Edits to a minibinder against the mRNA interferase RelE/StbE

The binder covered a face of the Actinopolyspora mRNA interferase RelE/StbE made up of strands and helices, where acidic side chains lay beside aromatic and aliphatic ones. Every structure and binding effect here was predicted by computation, and none was measured.

Target sequence: MARYFIRWVDVAEDAYYKLPPKQQKAVDKRMDQIAENPRDGSSYDKSTDRWTTTADNGTIMIVFALHNETLRITILRLF

Starting binder sequence: NEKTVVEKLFESPPSEEKKAARRVVSQYGSPGDKEKVKKELEEGMEKYGRERAEHFYEILKELLEEAEGYRREAYKVVIEVFEEVLS

In silico complex, binder last:
Amino acid sequence: MARYFIRWVDVAEDAYYKLPPKQQKAVDKRMDQIAENPRDGSSYDKSTDRWTTTADNGTIMIVFALHNETLRITILRLF
Amino acid sequence: NEKTVVEKLFESPPSEEKKAARRVVSQYGSPGDKEKVKKELEEGMEKYGRERAEHFYEILKELLEEAEGYRREAYKVVIEVFEEVLS
Repeated sequence: MARYFIRWVDVAEDAYYKLPPKQQKAVDKRMDQIAENPRDGSSYDKSTDRWTTTADNGTIMIVFALHNETLRITILRLF
Repeated sequence: NEKTVVEKLFESPPSEEKKAARRVVSQYGSPGDKEKVKKELEEGMEKYGRERAEHFYEILKELLEEAEGYRREAYKVVIEVFEEVLS
């Protein structure tokens, strides 16, 4: 029952709040899912140690780092 | 010369206060952050006054009403620290 804490870097958080409210809610729904299971439905790039997932039926891409030792997810980009 | 997230909160101009409050929660909304937030809040209250901390406590409560899911849980963590320090 390990749940990850989601942390946002400033540039990603700024991008989030510029989205229309409907898309913000779609992102929030995806964030709730990855907080419970970050790897499910996510792609991993070994060369950068970054994870990618999508929200709003694939229209929004979310790049995050996964910190298993501290149970944290850092949202790095949202586009 | 690095200002903490809580120090930036206390120094924010009126137009930036909600954004600054969201930043605190975005960075410190984990239970593991509570001691750090508490220390920074105590230091901020000493420098900027109790009334300034109470002001942001009210802003955080307003933002909690709008928050859902994982964000709501993060707000509760930070609000609990404010309540402890302001008690």

The binder had 87 residues. In its second helix, K19, R22, R23 and S26 faced the target's D10, E13, D14 and Y17. Binder S30, in the following loop, rested on target F5, and binder D33 paired with target R72. From the fifth helix, binder Y70 and R71 reached the target's I6, W8, Y16, Y17, D28, M31 and D32. Each variant was made from the best design so far and compared with it.

1. R71T was expected to reduce affinity sharply. In the binder's fifth helix, R71 had lain against target Y16, hydrogen-bonded to Y17 and formed a salt bridge with D28. With threonine, the binder could not be placed reliably on the target. A short, neutral side chain probably lacked the reach and charge for this site.

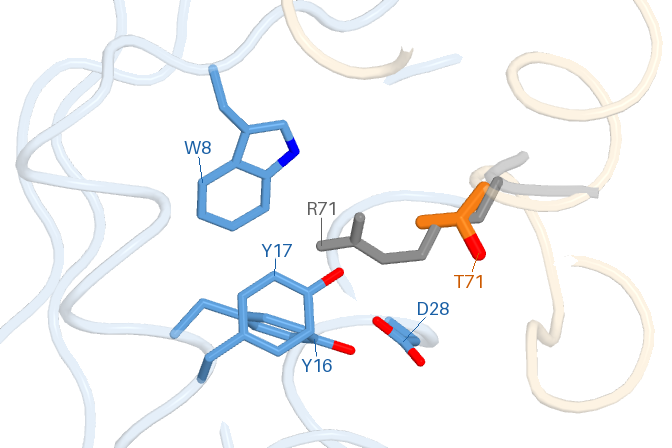
R71T is shown with the old side chain in gray, the new one in orange, and target W8, Y16, Y17 and D28 in blue. The close-ups each come from a single predicted structure, whose polar contacts are dashed; only those that persist from model to model count as bonds in the text.

2. Y70V with R71N was expected to reduce affinity greatly. Binder Y70 had nestled against target I6, M31 and D32, with a hydrogen bond to W8 and a backbone hydrogen bond to D32. Shortening both fifth-helix residues left no dependable model of the complex, and their separate effects could not be read from this variant.

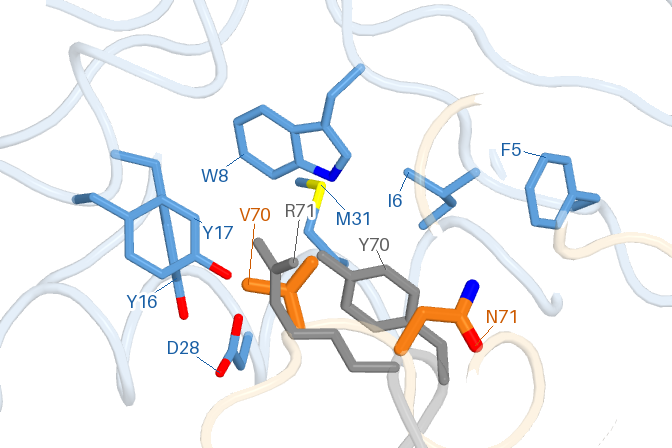
Y70V and R71N are laid onto the earlier design's pose, near target I6, W8, Y16, Y17, D28 and M31.

3. Q27N was expected to leave affinity about the same. In the second helix, Q27 had only grazed target F5, R7 and D10. Asparagine made a backbone hydrogen bond with R7 and a hydrogen bond to D10, but binder K19 lost its salt bridge to D14 and binder Y70 stopped resting on D32. Gains and losses may have cancelled, and Q27 stayed.

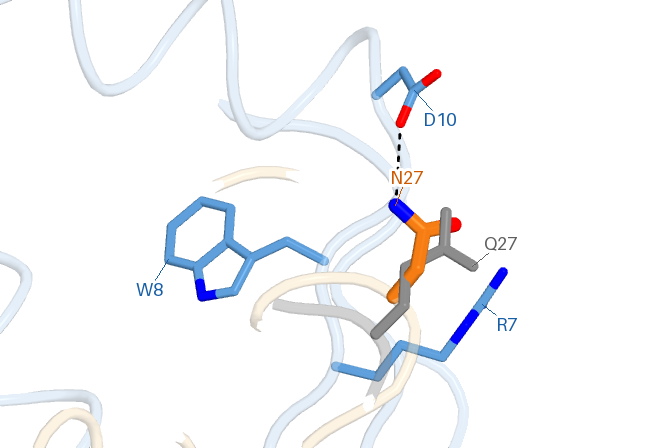
Q27N is shown beside target R7, W8 and D10.

4. S30M with Y70I was expected to reduce affinity. Methionine extended the loop's contact from target F5 to R7 and R72. Isoleucine still touched I6 and M31 but gave up the tyrosine's bonds to W8 and D32. Elsewhere, binder R23, E73 and Y75 gained contacts with target E13, R3 and Y17, respectively, while K19 lost D14. The missing tyrosine bonds were a plausible cause, though neither edit was tested alone.

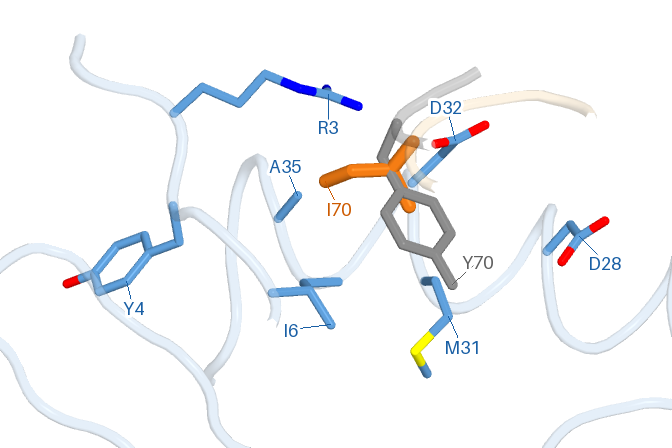
Y70I is shown among target I6, D28, M31 and D32.

5. R22L with R23N was expected to cause a large reduction in affinity. In the second helix, R22 had leaned on target Y17, and R23 had formed salt bridges with D10, E13 and D14. The variant's position on the target was uncertain. Removing positive charge opposite an acidic patch probably mattered, but the cost could not be divided between the edits.

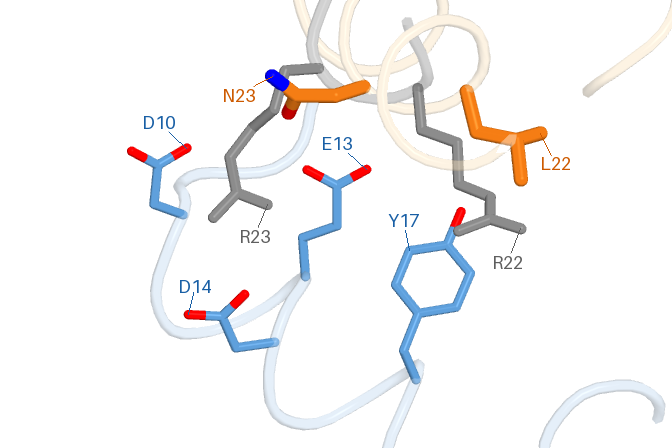
R22L and R23N are shown facing target D10, E13, D14 and Y17.

6. R71N alone was expected to reduce affinity. Asparagine kept no stable contact with the target, where arginine had engaged Y16, Y17 and D28. Binder K19 also lost its salt bridge to D14, and R23 no longer lay against D10. The drop was milder than in variant 2, suggesting that Y70V had added to the loss there.

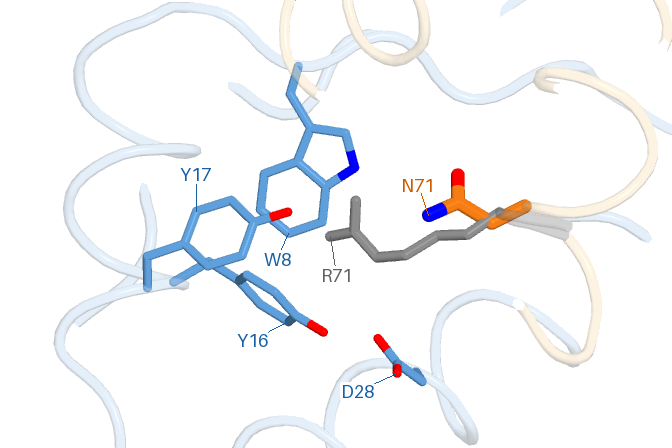
R71N is shown near target W8, Y16, Y17 and D28.

7. S30G with G32R was expected to enhance affinity. Glycine in the loop only brushed target F5, on which serine had rested. At the start of the binder's third helix, where G32 had made no lasting contact, arginine lay along target T70 and hydrogen-bonded to its backbone. Either the added reach or a more flexible loop could have helped. Both edits were carried forward in the new best design so far.

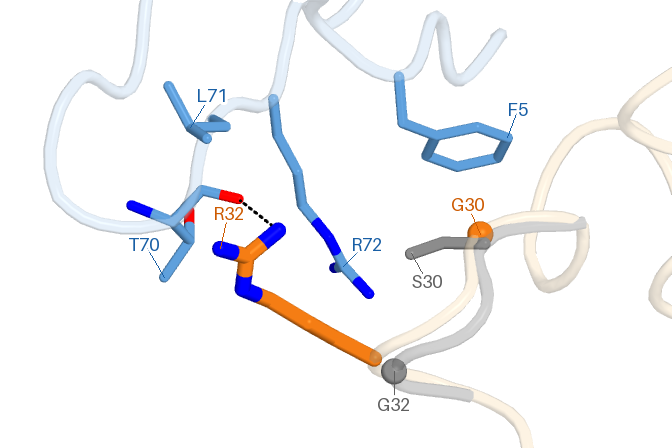
S30G and G32R are shown with target F5, T70, L71 and R72.

8. K18P was expected to make little difference to affinity. Neither lysine nor proline at this second-helix position made steady contact with the target, although binder E73 came to rest against target R3. Proline often disrupts helices, but may have been tolerated because it sat near the start of this one. K18 was retained.

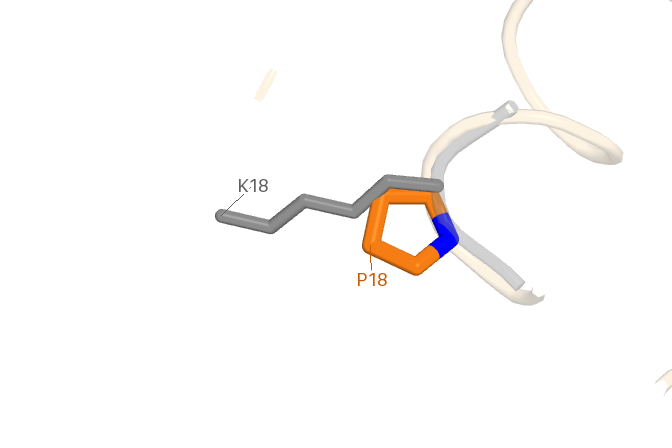
K18P is shown with no target residue close enough to be drawn.

9. R23E with R71A was expected to reduce affinity severely. Binder R23 had been paired with target D10, E13 and D14, and binder R71 had touched Y16 and paired with D28. No trustworthy binding arrangement emerged. Glutamate would bring like charge to the acidic patch, and alanine could not form the D28 salt bridge, so either edit could have contributed.

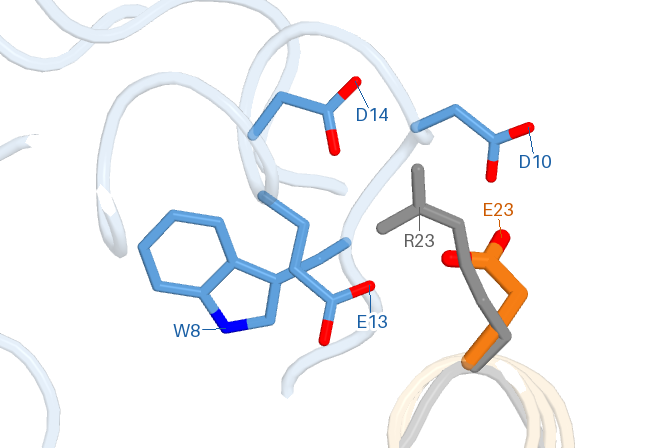
R23E is laid onto the earlier design's pose, near target W8, D10, E13 and D14.

10. R32L was expected to leave affinity essentially unchanged. Leucine barely reached target T70 and lost the hydrogen bond that binder R32 had made to its backbone. That bond therefore seemed dispensable and was unlikely to explain the gain in variant 7 by itself. The best design so far kept R32.

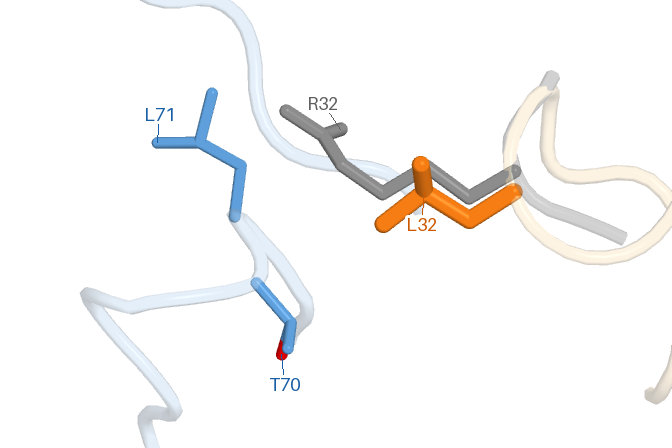
R32L is shown beside target T70 and L71.

11. S26V was expected to reduce affinity greatly. In the second helix, S26 had sat against target W8, shared a backbone-to-backbone hydrogen bond with it and hydrogen-bonded to E13. Valine preserved the W8 contacts but met E13 with only a nonpolar surface. The likely cost was crowding a carboxylate while removing its hydroxyl partner.

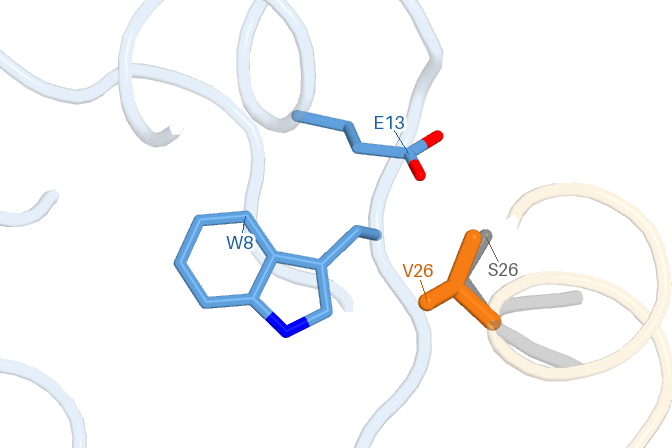
S26V is shown against target W8 and E13.

12. R23Y with E73K was expected to reduce affinity markedly. Tyrosine still lay on target D10 and E13 but could not replace the salt bridges to the acidic patch. In the fifth helix, where E73 had made no steady contact, lysine pressed a positive charge close to target R3. Binder R22 gained a hydrogen bond to Y17, and S26 no longer sat snugly on W8. Both lost attraction and new repulsion may have contributed.

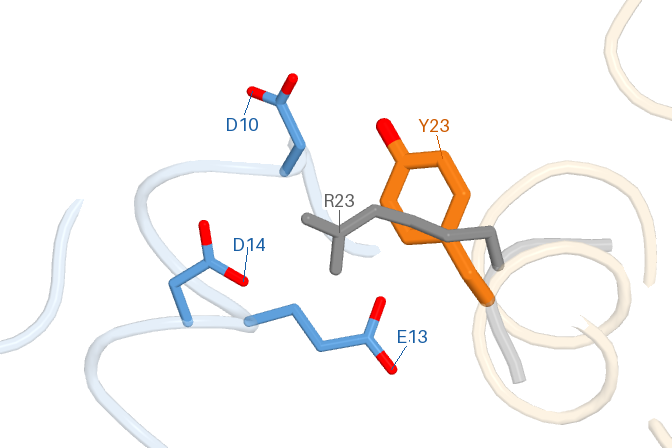
R23Y is shown facing target D10, E13 and D14.

13. Y70K was expected to reduce affinity sharply. The binder's tyrosine had covered target I6 and M31 and bonded to W8 and D32, whereas the lysine variant had no convincing placement on the target. Despite the acidic residues nearby, a flexible, charged chain was apparently a poor substitute for the broad ring and its hydroxyl.

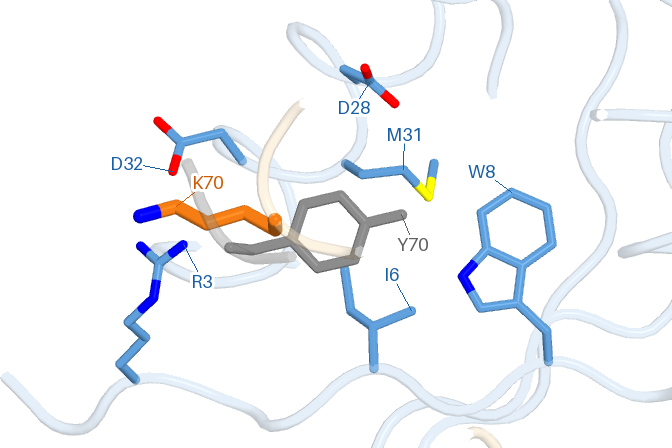
Y70K is shown among target I6, W8, D28, M31 and D32.

14. R23Y with G30S was expected to bring a large reduction in affinity. Tyrosine touched only target D10, without arginine's salt bridges, while the restored loop serine rested on F5 again. Binder Q27 traded a hydrogen bond to D10 for one to the W8 backbone, and binder D33 gained a salt bridge with R7. The edit shared with variant 12 pointed toward position 23, although G30S also undid part of variant 7.

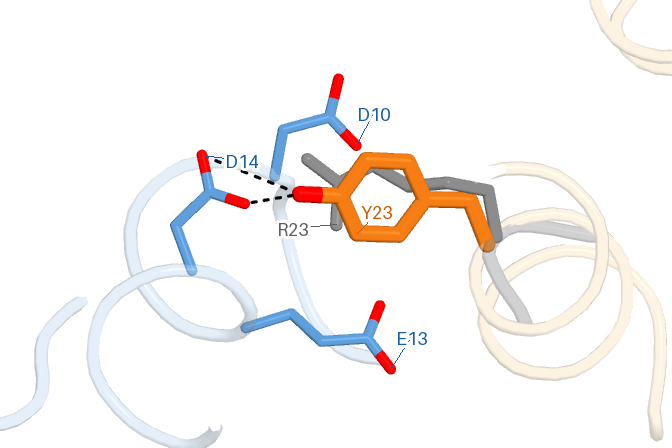
R23Y is shown beside target D10, E13 and D14.

15. Y28S was expected to enhance affinity greatly. At this position in the binder's second helix, tyrosine and serine alike only skimmed target F5, so the contacts did not explain the gain. Removing a bulky ring might have let the binder settle differently, but that remained a guess. Y28S was carried forward in the new best design so far.

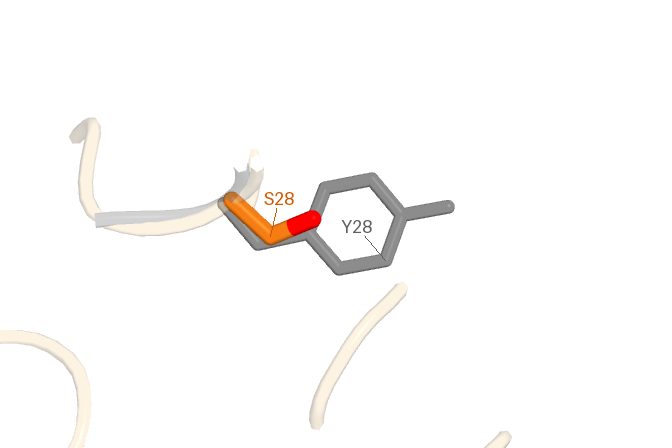
Y28S is shown with no target residue near enough to be drawn.

16. K19Q was expected to reduce affinity. Glutamine in the second helix lay against target Y17 in place of lysine's salt bridge to D14. A salt bridge by then present between binder E73 and target R3 also disappeared. Positive charge near the acidic patch probably helped, though the D14 pairing had lapsed in variant 3 with no net cost.

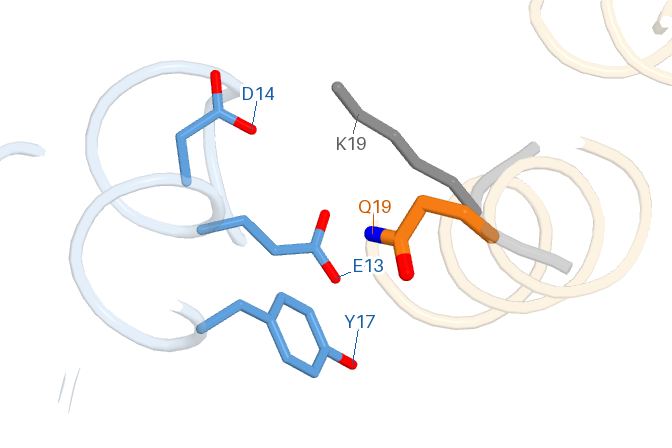
K19Q is shown near target E13, D14 and Y17.

17. R23N with Y70F was expected to reduce affinity substantially. Asparagine scarcely reached target E13 and made none of arginine's salt bridges. Phenylalanine kept the ring contacts with I6, D28, M31 and D32 and the backbone hydrogen bond to D32, but it touched W8 without hydrogen-bonding to it. More contacts were lost at position 23, yet a cost from the missing hydroxyl could not be excluded.

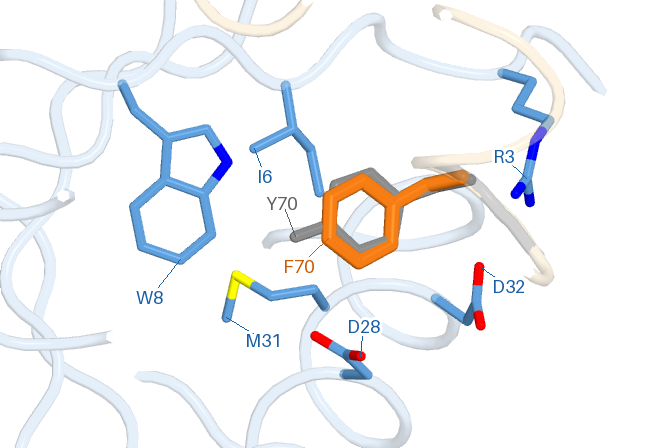
Y70F is shown among target I6, W8, D28, M31 and D32.

18. R71Y was expected to reduce affinity greatly. Binder R71 had rested on target Y16 and paired with D28, and with tyrosine the complex could not be modelled with confidence. Since threonine, asparagine and now a large aromatic residue had all fared worse, the site appeared to favor a long, positively charged side chain over bulk alone.

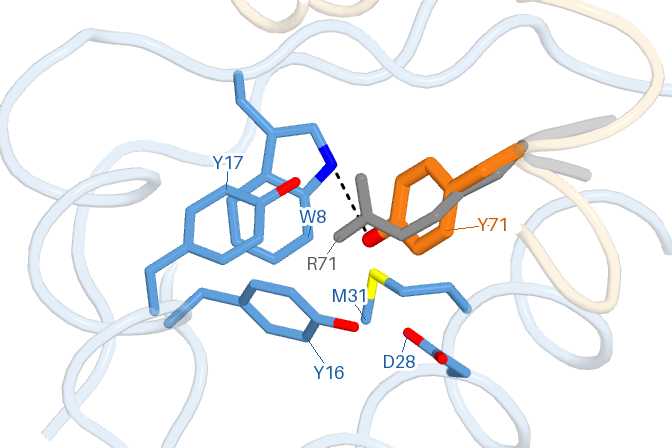
R71Y is shown near target W8, Y16, Y17, D28 and M31.

The best design overall was variant 15, which carried Y28S, S30G and G32R. It was expected to enhance affinity greatly relative to the start, and its interface was predicted with confidence.

Final binder sequence: NEKTVVEKLFESPPSEEKKAARRVVSQSGGPRDKEKVKKELEEGMEKYGRERAEHFYEILKELLEEAEGYRREAYKVVIEVFEEVLS

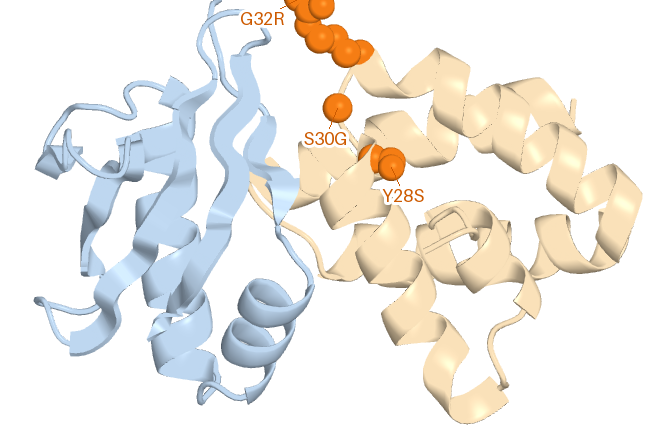
The final complex is shown with the target in pale blue, the binder in pale orange and the side chains that differ from the start as orange spheres.

The predictions favored positive side chains opposite the target's acidic surfaces: binder R71 across Y16 to D28, R23 at D10, E13 and D14, and K19 near D14. The case for R23 rested on variants that all had a second edit. They also favored tyrosine at binder position 70, with its ring over target I6 and M31 and a hydrogen bond to W8, and a small hydroxyl side chain at 26, between target W8 and E13. Around these, binder R22 met target Y17, Q27 bonded to D10, and the acidic D33 and E73 paired with R72 and R3.

Near target F5, serine was favored over tyrosine at binder position 28, for reasons the contacts left open. Glycine at 30 was favored only as part of a paired edit, and position 32 accepted arginine or leucine. The changes to avoid were removing positive charge at 19, 23 or 71, replacing the ring at 70, putting a branched nonpolar residue at 26 and, less certainly, placing positive charge beside target R3.